# A nanobody against a SiaC family protein

The target is a SiaC family regulatory phosphoprotein domain-containing protein from Cytophagales.

Target sequence: MLRPLHLERKPDTPAVKFDLNGTLSVAGRSLPENAESFYKPLIDWVDRYADTAEPAVTVLTIELEYFNSSSVKQILMILLKLEELHRKEGKEVQVIWSYNQDDELMEMKGREMESLIDLPFSMQAYSL

Starting nanobody, numbered sequentially along the chain: QVQLVESGGGLVQAGDSLRVSCAGSGFTFLLYLMGWFRQAPGKEREFVASILPAGTAYYADSVRGRFTISRDNAESMMYLQMNSLKPEDTAVYYCAAIRVGRKINPTGGGFDYWGQGTQVTVSS

Modelled complex:
Amino acid sequence: MLRPLHLERKPDTPAVKFDLNGTLSVAGRSLPENAESFYKPLIDWVDRYADTAEPAVTVLTIELEYFNSSSVKQILMILLKLEELHRKEGKEVQVIWSYNQDDELMEMKGREMESLIDLPFSMQAYSL
Amino acid sequence: QVQLVESGGGLVQAGDSLRVSCAGSGFTFLLYLMGWFRQAPGKEREFVASILPAGTAYYADSVRGRFTISRDNAESMMYLQMNSLKPEDTAVYYCAAIRVGRKINPTGGGFDYWGQGTQVTVSS
């Protein structure tokens, strides 16, 4: 049985809150020493969630102050699993890319992610 | 029909705490960024706090550290816990909702739905 996945924020790894009600989030900094090892439980969780999701609507919020190059592939794998869910009849996925309004690079990274997948992205600027 | 209904406003003393609530209906709550705005007499409406569907929160500098926004997606409720209240916090507090992905205006322009407001008065 799939259970919620909650990981606390650490200096080099983001907080993770994946709930069965369709509320998913990754927030903080992504600088894992081994990106595959850190992200494997997230990717596995999303794969199982996408296969059996009960909610009609899933919202993934990504609010990363920074992520390294090794995290890029892992984040894309999560998004690709959710793209599979989005294509199912009666299912909708929304991605929220949240970034500091003064962080032009992080905004650009979100636009690049959006261009690589077929999911609705909402670019959400914030101020600190 | 879409409705946002605030409650929990009142008169309190400086230093007190107060919690205001917003009940949403008639829309898919999970797809909306929820926010609190306030308007003091003679001033423009100003942003207080907002919260994304997953719970990531943003605050105006004037309230950061004193106010906490939260939401309950299952019950379609949003809350604002206001601690260490100051006379300057006296205002009508408005609940507002905008579809995720739309730009947020500091005065609230572009928000899709608004409540009628609840009065918070902080006396010295």

Every structure and binding outcome here is a prediction, with no measurement behind it.

## CDR1 and CDR2 against the target's strands

The first variant makes the CDR1 mutation L33F, replacing a leucine that only grazes target Q124. Predicted affinity decreases relative to the template, the best design so far. The variant has no reliable modelled placement, so contacts cannot explain the loss.

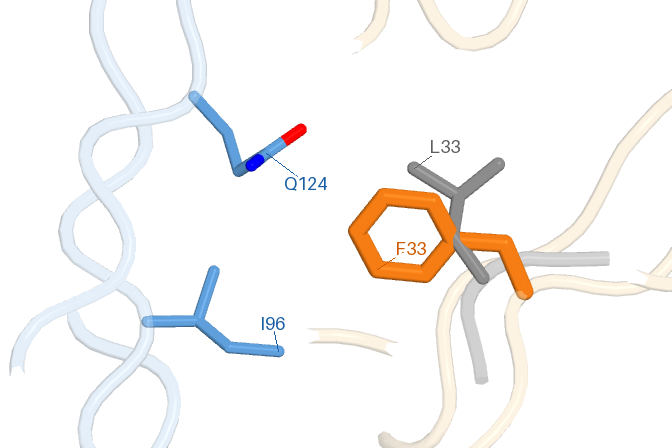
L33F beside target I96 and Q124, with the old side chain gray, the new one orange and target residues blue. These views use one predicted model apiece and draw its polar contacts as dashes; the text goes by what most predictions agree on, which may be fewer bonds.

Next come L30R, L31A and P53N. Both leucines rest against target V57, binder L30 also reaches target V59, and the proline touches target V59 and I96. The trio is expected to weaken the complex. No dependable pose emerges; charged, smaller or polar replacements plausibly suit this nonpolar patch poorly.

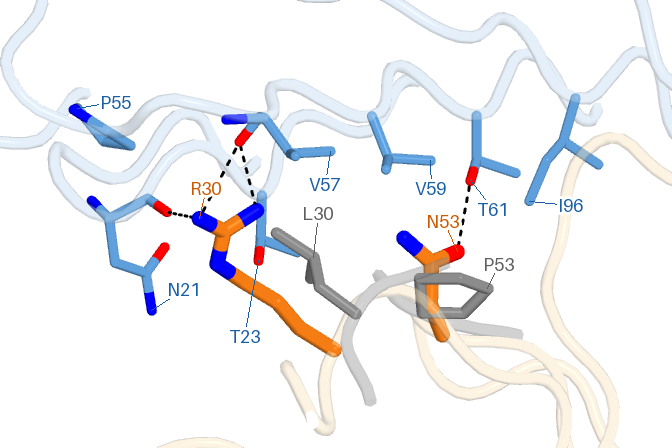
L30R and P53N near target V57, V59 and I96.

P53A changes the same proline, alongside T56V, at a residue brushing target T61 and E63, and I104A, at a CDR3 residue brushing target Q124. We'd expect weaker binding than the template's. The placement is uncertain, and no single mutation can be blamed.

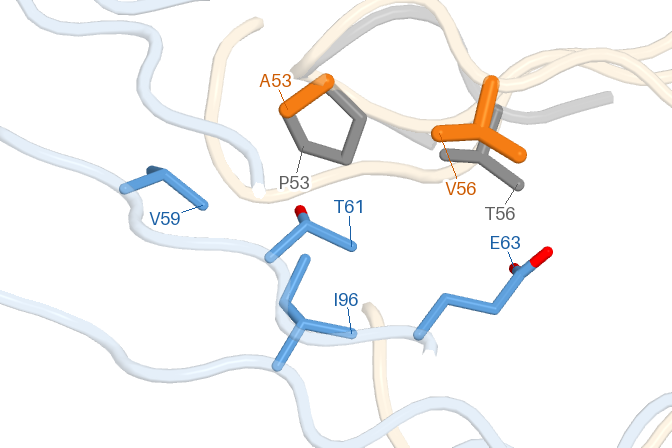
P53A and T56V with target V59, T61, E63 and I96.

L30E and L31F revisit the leucines on the target's valines, while L52I alters a residue lying against target I96. Together they render the binder less sticky in the prediction, with no clear pose. A carboxylate beside valines may be costly, since they cannot replace its bonds to water.

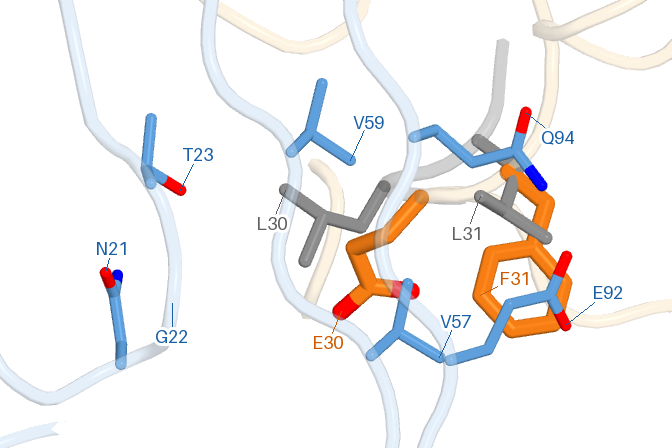
L31F and L30E near target V57, V59, E92 and Q94.

A54Y replaces a small CDR2 side chain that touches target S25. Affinity probably sinks below the template's, so the starting design stays. With no trustworthy pose, crowding by the large ring is only a guess.

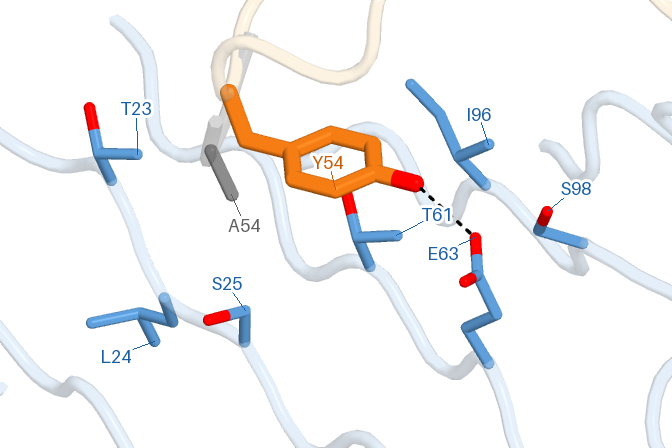
A54Y among target T23, S25, T61 and E63.

## CDR3 and its neighboring loops

L33F and L52I return, now with P106V. In the template, binder L33 grazes target Q124, binder L52 meets target I96, and the proline has no steady partner. Predicted affinity increases, and this variant becomes the template.

Binder F33 now covers target I96 and Q124, while I52 only skims target T61 and Q124. Binder V106 leans on target Q124, and both it and binder I104 form backbone-to-backbone hydrogen bonds with target A125. Binder K103 gains a salt bridge to target E107, and binder N105 a hydrogen bond to target Q101. Proline lacks a backbone NH, so replacing it may help CDR3 pair with the target strand, although no variant isolates P106V.

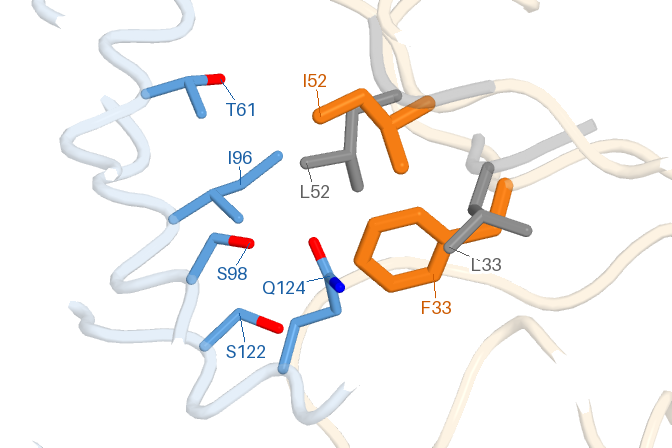
L52I and L33F with target T61, I96 and Q124.

L31R and V106L change the leucine on target V57 and the new valine at target Q124 and A125. They are expected to weaken the complex greatly, and no convincing pose results. Either charge on a nonpolar patch or the loss of valine's strand-favoring shape could be responsible.

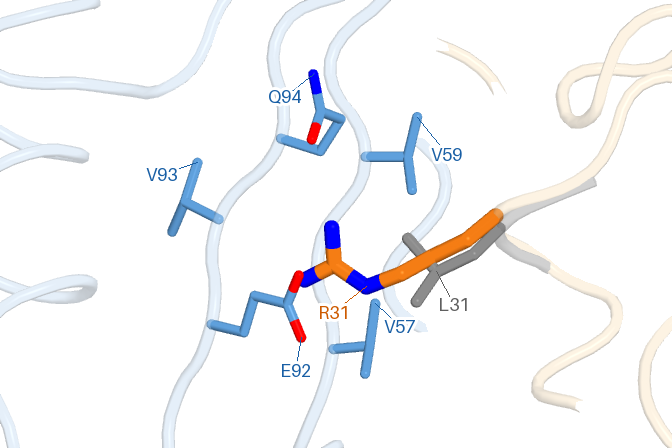
L31R, laid onto the earlier design's pose, near target V57, V59 and E92.

I52L restores leucine at a position now skimming target T61 and Q124, together with N105T and T107S. Binder N105 hydrogen-bonds to target Q101 and S127 and lies against target A125 and Y126; binder T107 bonds to the target's S127 backbone. We'd expect far weaker binding than the template's. The pose is unresolved, but disruption of this polar network is a reasonable suspect.

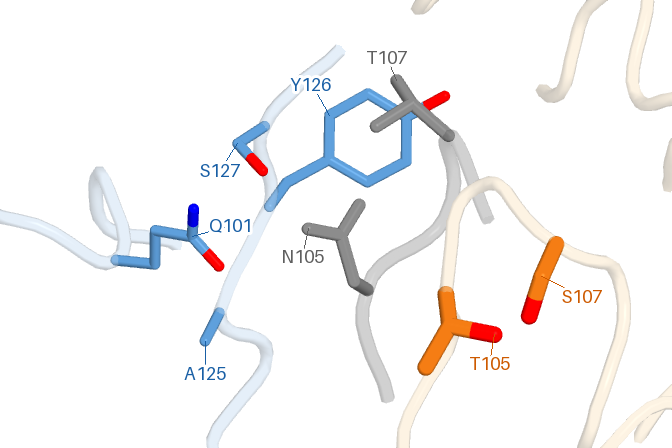
N105T and T107S with target Q101, A125, Y126 and S127.

L31M and N105G alter the leucine on target V57 and that same well-connected asparagine. The pair is predicted to make the binder much less sticky, leaving its placement unclear. Both replacements of N105 occur in large losses, suggesting that its amide matters, though neither is tested alone.

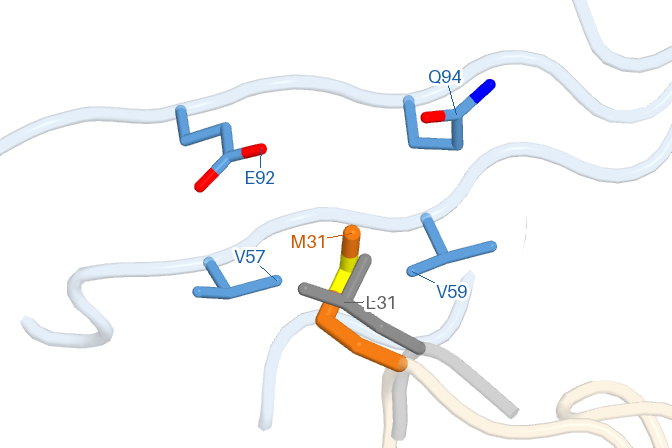
L31M near target V57, V59, E92 and Q94.

R99N replaces the arginine that forms a salt bridge with target E92, and V100Y the valine seated on target Q94 and I96. Affinity probably falls far below the template's. No reliable pose shows why; lost charge pairing and added bulk are both candidates.

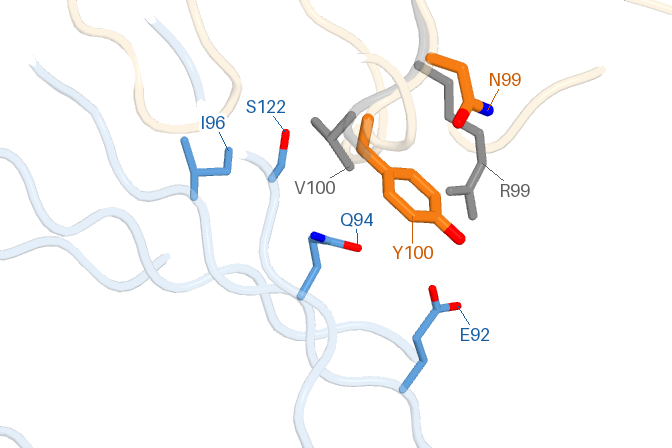
V100Y and R99N, laid onto the earlier design's pose, with target E92, Q94 and I96.

## The target's helix and strand surface

L30I reshapes the side chain on target V57 and V59. With it, K103Y replaces a lysine that touches target M123 and pairs with the target's helical E107, but also sits near its positive R111. Predicted affinity increases, and both mutations enter the template. Binder I30 keeps the valine contacts, and Y103 keeps target M123. Relief from charge repulsion may outweigh the lost salt bridge.

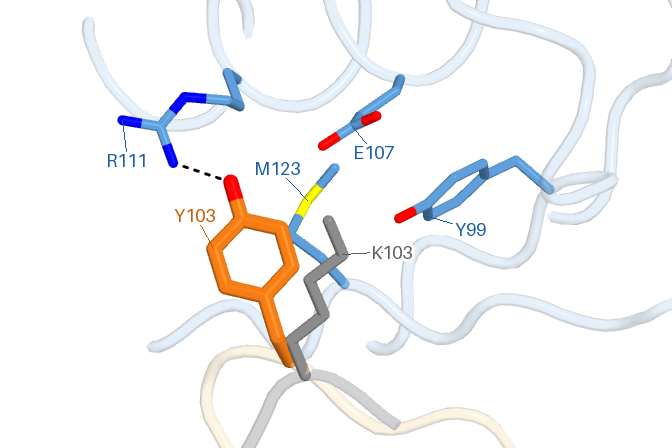
K103Y with target Y99, E107, R111 and M123.

P53L changes the proline on target V59 and I96, while Y58D changes a tyrosine that hydrogen-bonds to target E63 and rests against target Y126. This variant is expected to weaken the complex sharply. Its pose is uncertain, but aspartate could repel target E63, and losing proline could loosen CDR2.

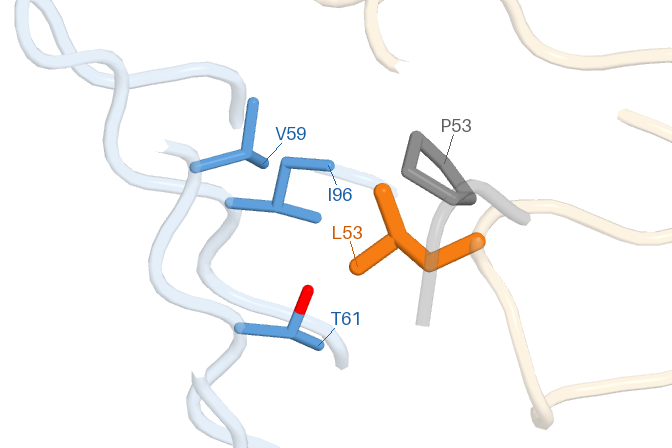
P53L, laid onto the earlier design's pose, with target V59, T61 and I96.

Y103K alone returns lysine in place of the tyrosine touching target M123. We'd expect weaker binding than the template's, so tyrosine stays. Lysine retains that contact and recovers the bridge to target E107, but again approaches target R111. A salt bridge apparently can be a poor bargain with a like charge next door.

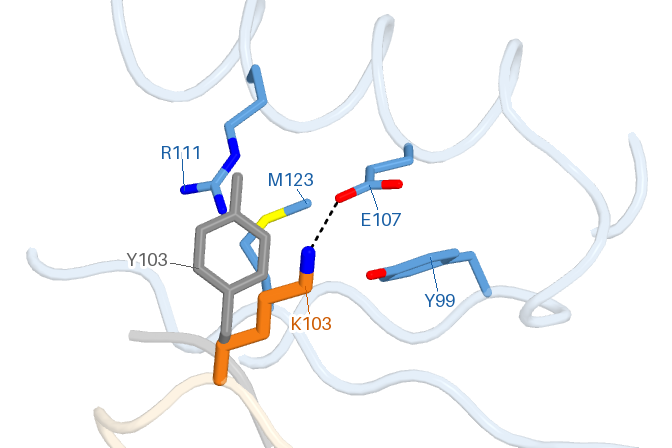
Y103K beside target Y99, E107, R111 and M123.

A54N replaces an alanine that now sits against target T61. The binder is predicted to be about as sticky as before, and the template keeps alanine. Asparagine reaches target S25 as well as T61, and binder I30 picks up target T23. Extra contact need not help, perhaps because an amide pays to shed water.

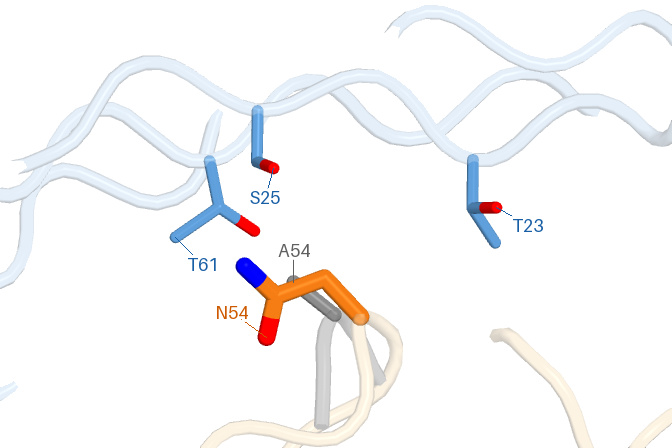
A54N with target T23, S25 and T61.

I30L restores leucine where isoleucine touches target V57 and V59. Affinity probably rises far above the template's, and the mutation is carried forward. Leucine retains only target V59; elsewhere, binder T56 settles against target E63, while binder Y58 loses its hydrogen bond to that glutamate. These shifts do not explain so large a gain, but the result suggests K103Y drove the earlier joint improvement.

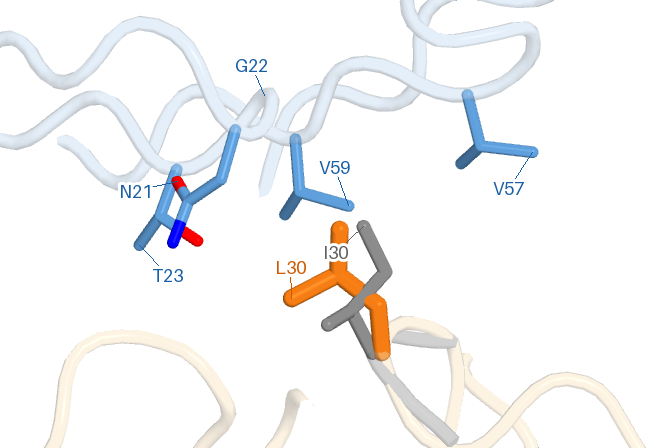
I30L near target T23, V57 and V59.

Y58N replaces the tyrosine now hydrogen-bonded to target S98 and lying on target Y126, and R99I replaces the arginine paired with target E92. Predicted affinity decreases greatly, and the template stands. Binder N58 still touches target Y126 and bonds to the target's S127 backbone, but binder I99 finds no steady partner. Target M123 loses its backbone bonds to binder R102 and I104 and its contact with binder Y103, suggesting that the damage spreads along CDR3.

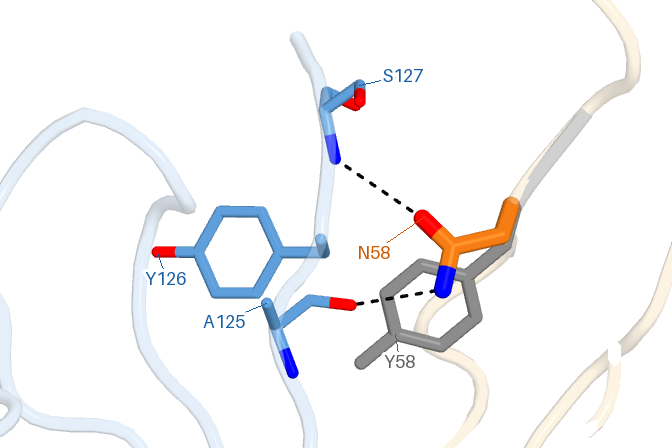
Y58N, with the old binder laid onto the new pose, near target A125, Y126 and S127.

## The whole interface

The best design carries L33F, L52I, K103Y and P106V. It is predicted to bind far better than the start, with a confidently modelled interface.

Final sequence: QVQLVESGGGLVQAGDSLRVSCAGSGFTFLLYFMGWFRQAPGKEREFVASIIPAGTAYYADSVRGRFTISRDNAESMMYLQMNSLKPEDTAVYYCAAIRVGRYINVTGGGFDYWGQGTQVTVSS

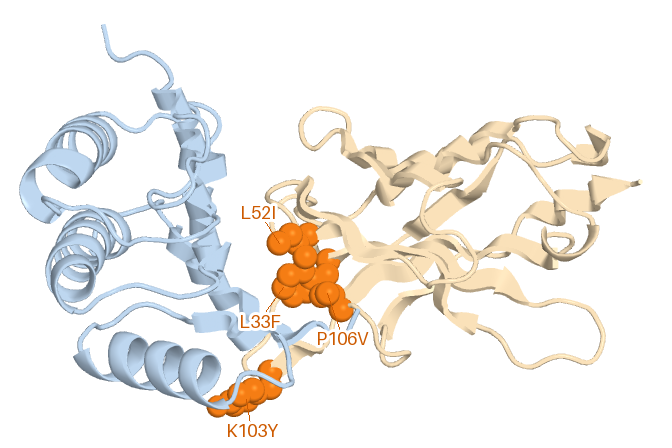
The final complex, with the target pale blue, the binder pale orange and side chains that differ from the start as orange spheres.

The predictions favor a CDR3 that pairs with the target's strand, using the backbones of binder R102, I104 and V106 against target M123 and A125. Valine at 106 is favored in company with F33 and I52, although F33 alone is not. Polar anchors accompany this pairing: binder R99 and R102 form salt bridges with target E92 and E114, and binder N105 and T107 hydrogen-bond to target Q101 and S127. At binder position 103, near target R111, tyrosine is preferred to lysine.

Over target V57, V59 and I96, the predictions favor the binder's nonpolar L30, L31, F33, P53 and V100, with leucine well ahead of isoleucine at 30. They also favor keeping binder Y58 against target Y126. Binder position 54 tolerates alanine or asparagine but disfavors tyrosine. Charges at binder 30 or 31 and replacements of P53, Y58, R99 or N105 look best avoided, though that evidence comes only from combined mutations.